Q: The target is a transposase IS200-like domain-containing protein from Candidatus Shapirobacteria: MVLRERKLNRWNNWDYSGVGWYFVTIGAREKGNILGNITVGCRHACTVQVKLNRMGEIVDECWKEIPNHFKNVELDEYIVMPDHVHGIIVVGNRHVENVVGNRHACSVRVWGNDACFVRRNVQLLPTIIGSFKSASSKMIHWTGRNEFEWHKSYHDRIIRNEKELENVRRYIKNNPMNWGK

The starting design is a 69-residue minibinder: MSFVDKIKDPELRKKLKKLVKEIEEANKKGEDPSFLMMVFLQDLKIFAESEEEFNEIKKEFEKFEKKIQ

The predicted pose of the binder on its target:
């Protein structure tokens, strides 16, 4: 099967395989208040937040651990929603630095001993997400919630410019406010 | 022909057309299309040229959702 190539006119680059900023969406198999629920506080300014339950806290911890299991992988904005996770995963071949301007290329080493994944990074994102799904499911099941499962697939999208990054970050930040709409 | 044809950005239009087909295929197989539907609205929200375009297409998508379920 020949994969259809994307139009990359904006960036003059057709192949971001492995390296880049990836917007990822991972859904629970079931909809609803699985990982937590939306709360609204309107005492001083309307604040809409996700109150995570135990399963949601496990998911949050596993997400935060991603950089500890994958060298040269960093996390940008993310949120654990009641039935899905949105996040930006930074995968690259360059060093990750403290951010002025909120974007970095990074150097990535695959957890384990396969140096060829490091060079291309194409298999790295599926490996990262697979590891996250496996670890979070296992820990959730250990709490006795054996019914929990992730959707079998996930959605990812390479972020191709600064405007897209700003839009994705805003979408993630506003997600609790837009829940159900 | 398709409500997504109204989308101004050619890349967004193309991607969302593909998602509609995937949603229809999932429904025919008896699979739950909810994840794909969330992704449709997610990409529309992020990449539509204006809130007006988002709301217009969202309204048409809601009609499509009713047909599926």
């Amino acid at each position: 099967m020949v994969l259809r190539e994307r139009k990359l006119n904006r960036w003059n680059n057709w192949d971001y395989s492995g390296v880049g900023w990836y917007f990822v969406t991972i859904g629970a198999r079931e909809k609803g208040n699985i990982l937590g629920n939306i709360t609204v506080g309107c005492r001083h300014a309307c604040t809409v937040q996700v109150k995570l339950n135990r399963m949601g806290e496990i998911v949050d911890e596993c997400w935060k651990e991603i950089p500890n299991h994958f060298k040269n992988v960093e996390l940008d904005e993310y949120i654990v929603m009641p039935d899905h996770v949105h996040g930006i995963i930074v995968v690259g071949n360059r060093h990750v630095e403290n951010v002025v301007g909120n974007r970095h290329a990074c150097s990535v080493r695959v957890w384990g001993n396969d140096a060829c994944f490091v060079r291309r990074n194409v298999q790295l994102l599926p490996t990262i997400i697979g590891s996250f799904k496996s670890a979070s499911s296992k820990m959730i099941h250990w709490t006795g919630r054996n019914e929990f499962e992730w959707h079998k697939s996930y959605h990812d999208r390479i972020i191709r410019n600064e405007k897209e990054l700003e839009n994705v970050r805003r979408y993630i930040k506003n997600n609790p406010m837009n829940w159900g709409k | 022909m398709s409500f997504v044809d109204k989308i101004k950005d050619p890349e967004l239009r193309k991607k969302l057309k593909k998602l509609v087909k995937e949603i229809e295929e999932a429904n025919k197989k008896g699979e739950d299309p909810s994840f794909l539907m969330m992704v449709f609205l997610q990409d529309l929200k992020i990449f539509a040229e204006s809130e007006e375009e988002f709301n217009e297409i969202k309204k048409e998508f809601e009609k499509f959702e009713k047909k599926i379920q």

How does it sit?

A: The structures and all effects on binding come from computational prediction, not measurement. The binder's second helix lies across the target's strands and reaches a target helix bearing E164, N167, V168 and Y171. In the binder's first helix, K14 and K15 sit near the target's R4 and R157, respectively.

Q: The binder's D9 is in a loop, with no lasting target contact. What happens to predicted affinity with D9->Y?

A: It falls. The tyrosine finds no steady partner either, and although the binder's E11 gains a salt bridge to the target's R160, the contacts don't explain the loss.

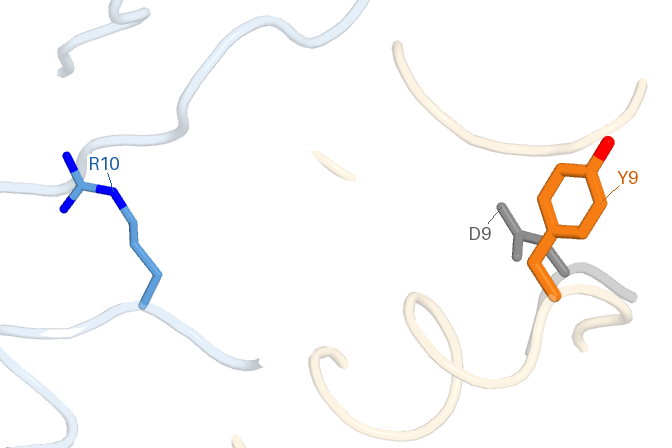
D9->Y near the target's R10, with the old side chain gray, the new one orange and target residues blue. Each close-up shows one of several predicted models, with close polar atoms joined by dashes; only those that persist from model to model count as bonds in the text.

Q: The binder's F35, in the second helix, rests against the target's T25, I26, G27, H151 and Y154. Would F35->L be a step backward?

A: Yes, predicted binding worsens, and the binder's placement becomes uncertain. Leucine is still hydrophobic, but probably cannot cover this patch as a broad, flat ring does.

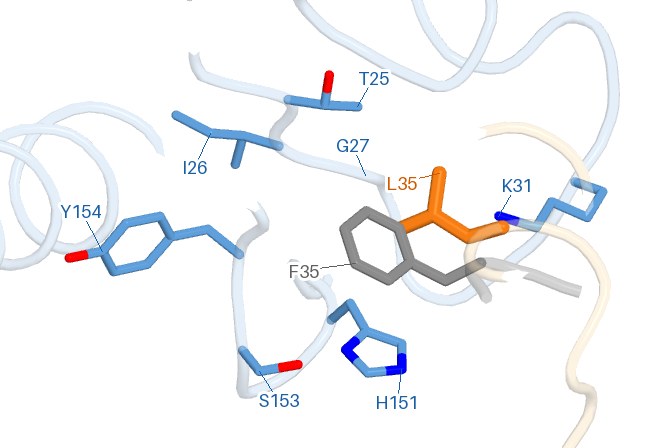
F35->L with target residues including T25, G27, H151 and Y154.

Q: The binder's K15 faces the like-charged target R157, and its I46 nestles among the target's F23, N167, V168 and Y171. Judge K15->M/I46->L: does binding drop?

A: Yes, it is predicted to drop, with no reliable pose. Leucine's different branching may fit that pocket poorly, but either edit could be responsible.

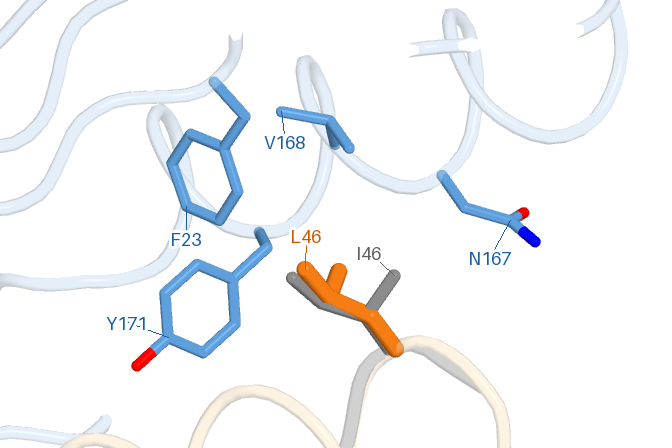
I46->L overlaid on the baseline pose, with the target's F23, N167, V168 and Y171.

Q: The binder's loop residue E31 only grazes the target's K152. How does E31->F affect the computed favourability of binding?

A: It goes down. The phenylalanine makes no sustained contact, so the edit likely trades a weak charge attraction for exposed hydrophobic surface.

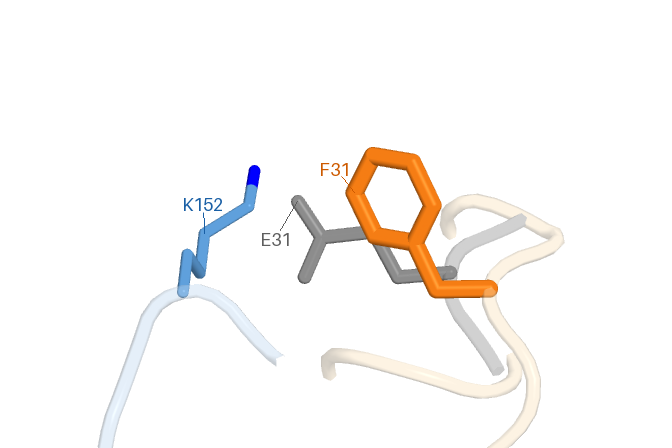
E31->F beside the target's K152.

Q: Is I46->P deleterious, given that the binder's isoleucine meets the target's F23, N167, V168 and Y171?

A: Yes, predicted binding suffers severely, and no convincing pose emerges. Proline lacks the backbone NH that a helix needs, so it probably distorts the second helix as well as underfilling the pocket.

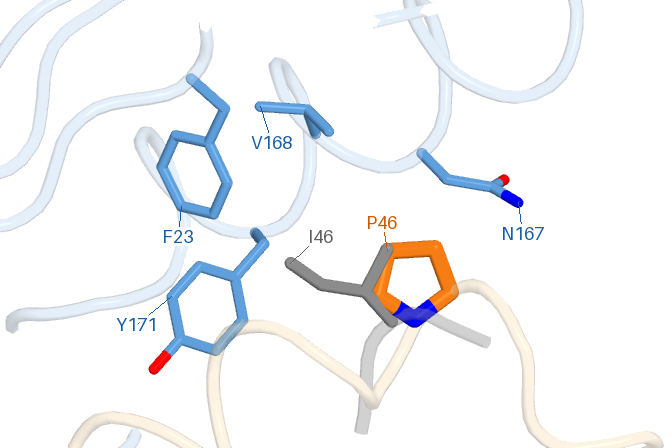
I46->P overlaid on the baseline pose, with the target's F23, N167, V168 and Y171.

Q: The binder's Q42 touches the target's F23 and Y171 and hydrogen-bonds to T25, one helical turn from I46 in its pocket. Does Q42->F/I46->Y leave binding intact?

A: No, it greatly impairs predicted binding and leaves the pose unresolved. Two large rings may overcrowd this face, though their effects can't be separated.

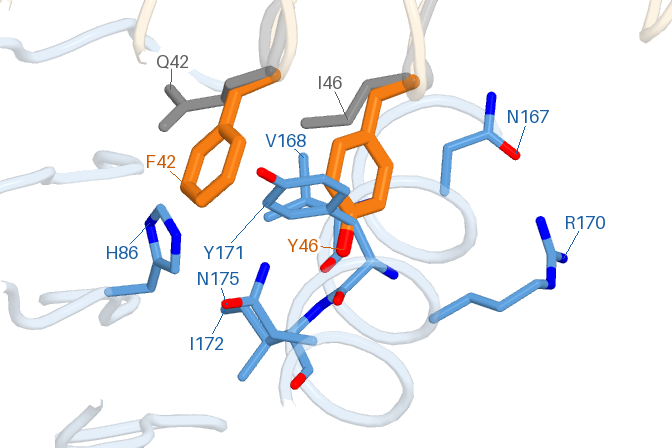
Q42->F/I46->Y overlaid on the baseline pose, with target residues including H86, N167, V168 and Y171.

Q: The binder's E11, in the first helix, has no steady partner, while Q42 meets the target's F23, T25 and Y171. What happens to affinity with E11->D/Q42->S?

A: Predicted affinity rises, and this becomes the baseline. D11 forms a salt bridge with the target's R160, and S42 keeps only the Y171 contact. The shorter acid may be better placed, or serine may let the helix settle; neither edit is tested alone.

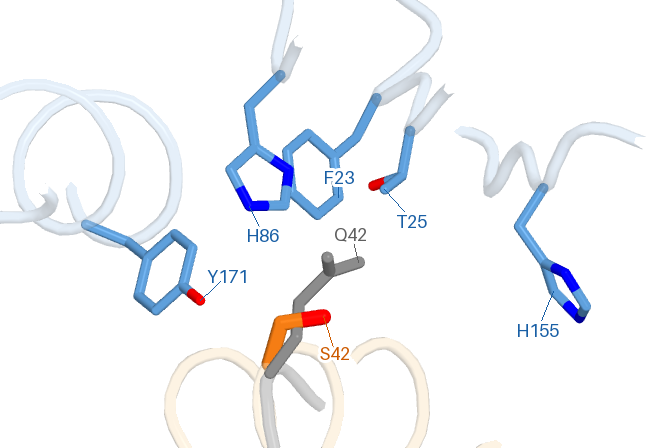
Q42->S with the target's F23, T25, H86, H155 and Y171.

Q: In this baseline, the binder's first-helix L19 leans on the target's H155. Would L19->Q be a step backward?

A: Yes, predicted binding worsens sharply, and the docking becomes uncertain. A polar amide presumably replaces leucine poorly against the histidine ring, and may also loosen the binder's own helix packing.

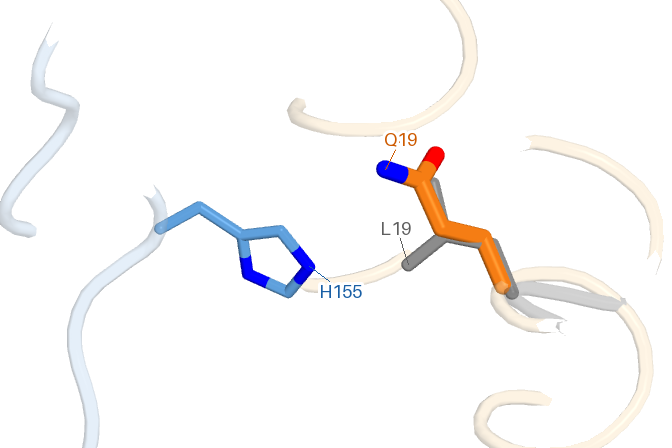
L19->Q overlaid on the baseline pose, with the target's H155.

Q: The binder's K15 now hydrogen-bonds to the target's D156 backbone, and its second-helix F47 lies against R157, E164 and V168. Judge K15->R/F47->R: does binding drop?

A: Yes, the predicted drop is steep, with no dependable pose. Both arginines would sit near the target's R157, so repulsion is plausible, as is the cost of losing the phenyl ring.

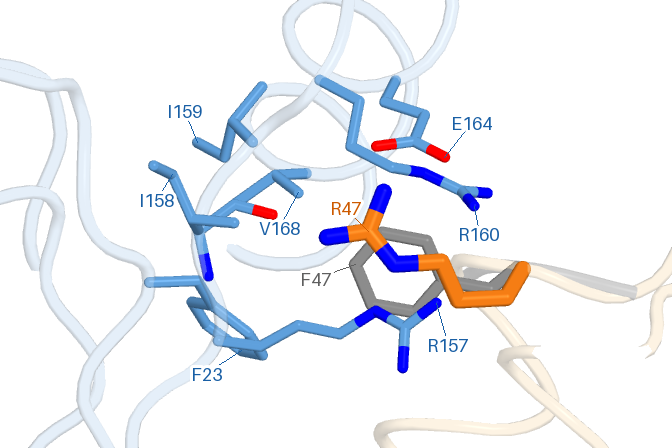
F47->R overlaid on the baseline pose, with target residues including F23, R157, E164 and V168.

Q: The binder's D9 now pairs with the target's R160, close to the like-charged E164, and its second-helix M38 touches H84. How does D9->E/M38->F affect computed favourability?

A: It goes down. E9 bridges to the target's R157 and R160, and F38 reaches T25, H84 and H86. These contacts don't account for the decline, but they show that touching more of the target need not help.

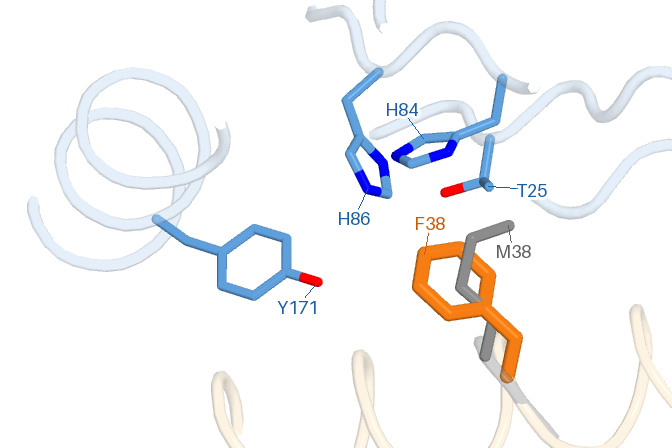
M38->F with the target's T25, H84, H86 and Y171.

Q: The binder's S42 rests on the target's Y171. Is S42->N deleterious?

A: Yes, according to the prediction. Asparagine keeps that contact and adds a hydrogen bond to Y171, while the binder's F35 loses touch with the target's Y154. The larger side chain may nudge the helix, which would fit a preference for something small here.

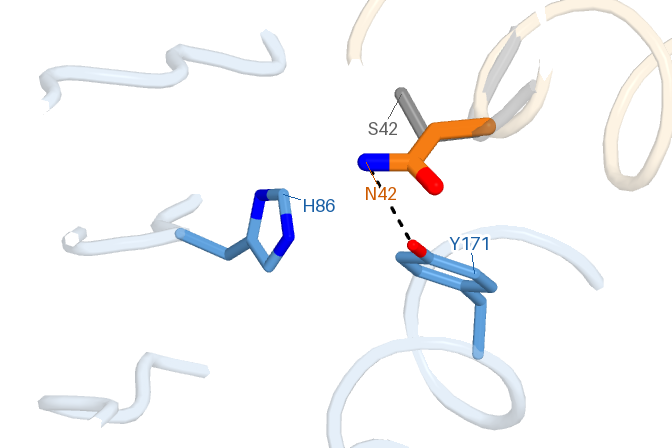
S42->N with the target's H86 and Y171.

Q: The binder's D11 pairs with the target's R160, and its F47 meets R157, E164 and V168. Does D11->N/F47->W leave binding intact?

A: No, it impairs predicted binding. W47 keeps those neighbours, adds the target's F23 and hydrogen-bonds to E164, while the binder's D43 and K15 engage R157. But N11 only brushes R160, D9 loses its bridge there, and K15 loses its backbone bond. Giving up the R160 pairings may outweigh the gains, though the tryptophan could share the blame.

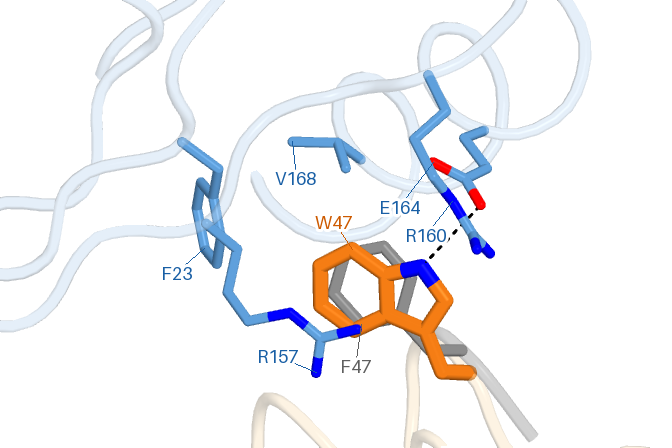
F47->W with the target's F23, R157, R160, E164 and V168.

Q: The binder's second-helix L36 has no regular target contact, and F47 sits against the target's R157, E164 and V168. What happens to affinity with L36->V/F47->Y?

A: Predicted affinity falls a long way, and the binder docks differently. V36 makes no steady contact, while Y47 lies against the target's K31 and hydrogen-bonds to D83 and H84. The hydroxyl may suit the original site poorly, or valine may weaken the helix.

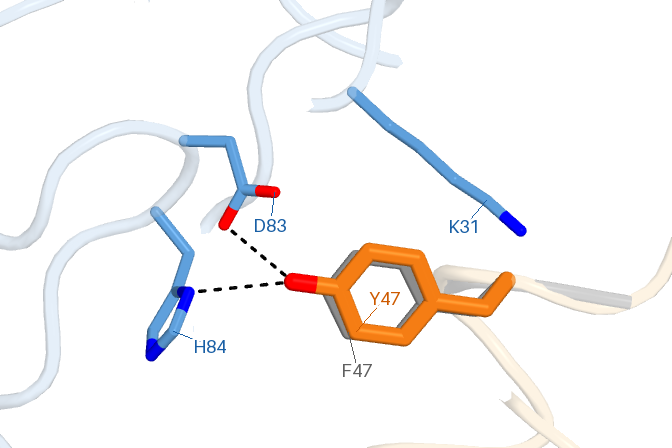
F47->Y with the old binder overlaid on the new pose, beside the target's K31, D83 and H84.

Q: The binder's K15 bonds to the target's D156 backbone, and its third-helix K67 has no stable target contact. Would K15->N/K67->R be a step backward?

A: Yes, a large one in the prediction, with no trustworthy pose. Asparagine may lose the backbone bond without offering a charge pairing in return, but a role for R67 can't be excluded.

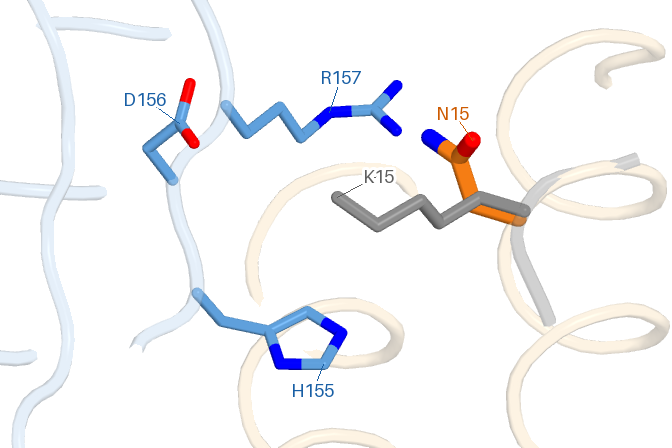
K15->N overlaid on the baseline pose, with the target's H155, D156 and R157.

Q: The binder's M38 lies against the target's H84. Judge M38->N: does binding drop?

A: Yes, predicted binding drops heavily, and the placement is uncertain. Short, polar asparagine probably can't reproduce methionine's flexible nonpolar contact, and it is less suited to a helix.

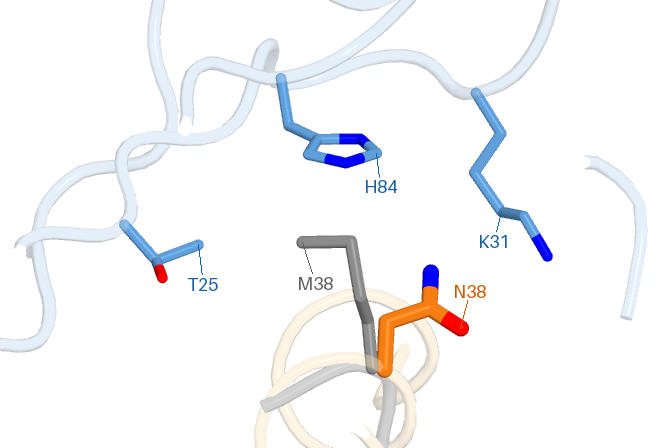
M38->N overlaid on the baseline pose, with the target's T25, K31 and H84.

Q: The binder's second-helix K45 rests on the target's Y171. How does K45->E affect computed favourability?

A: It goes up, and the edit joins the baseline. E45 still touches Y171; the binder's L12 gains contact with the target's R157, while F35 loses Y154. No new salt bridge explains the gain, though a more negative binder may suit this arginine-bearing surface.

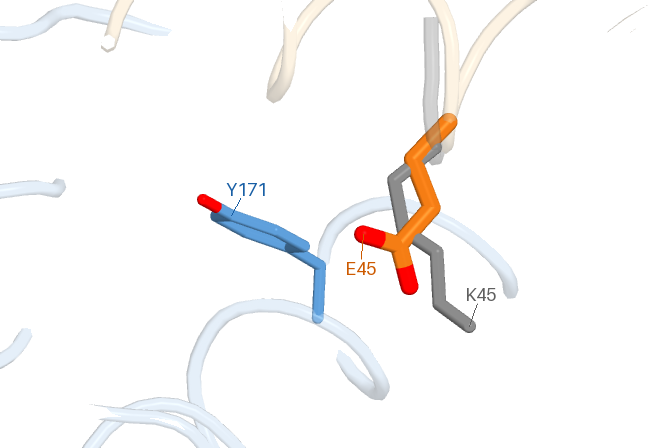
K45->E beside the target's Y171.

Q: The binder's K15 now touches the target's H155 and bonds to the D156 backbone. Is K15->D deleterious?

A: No, it is predicted to be advantageous, and it is kept. D15 forms a salt bridge with the target's R157, and the binder's F35 regains Y154. Replacing repulsion with attraction is the likely reason. Methionine, arginine and asparagine, each tried here alongside another edit, could not supply that negative charge.

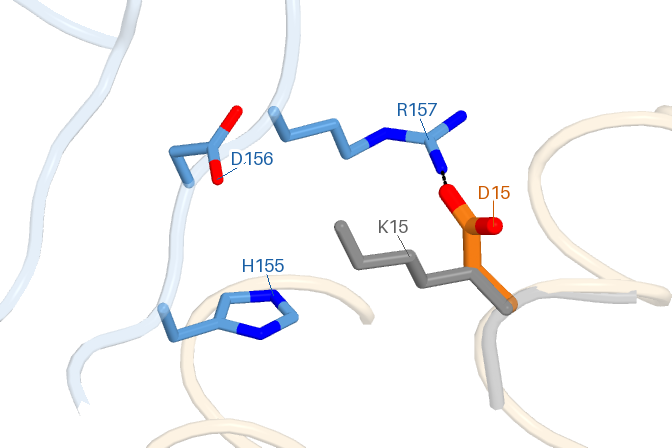
K15->D with the target's H155, D156 and R157.

Q: Which design is best overall?

A: The one carrying E11->D/K15->D/Q42->S/K45->E, which has a confidently modelled interface and is predicted to bind far better than the start: MSFVDKIKDPDLRKDLKKLVKEIEEANKKGEDPSFLMMVFLSDLEIFAESEEEFNEIKKEFEKFEKKIQ

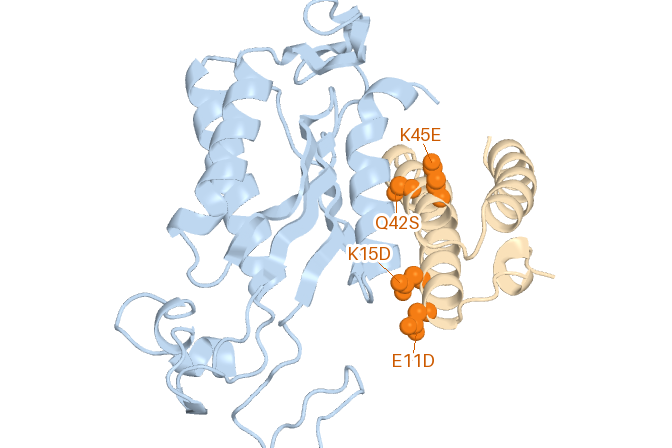
The final complex, with the target pale blue, the binder pale orange and the side chains that differ from the start as orange spheres.

Q: What does this target want from a binder?

A: The predictions favor a hydrophobic centre with acidic edges. In the centre, the binder's F35 offers a flat ring to the target's strands around T25 and G27, while M38 and L19 provide nonpolar contact with the target's H84 and H155. The binder's I46 and F47 cover the patch around the target's F23 and V168. A small serine at binder position 42 and glutamate at 45 suit the target's Y171.

At the edges, the binder's D9 and D11 pair with the target's R160, D15 with R157, and E31 with K152.

The predictions argue against polar replacements at binder positions 19 and 38, leucine at 35, proline at 46, aromatics at 9 and 31, and positive charge facing the target's R157. Larger rings at 38, 42, 46 and 47 also fare worse, though that evidence comes only from paired edits.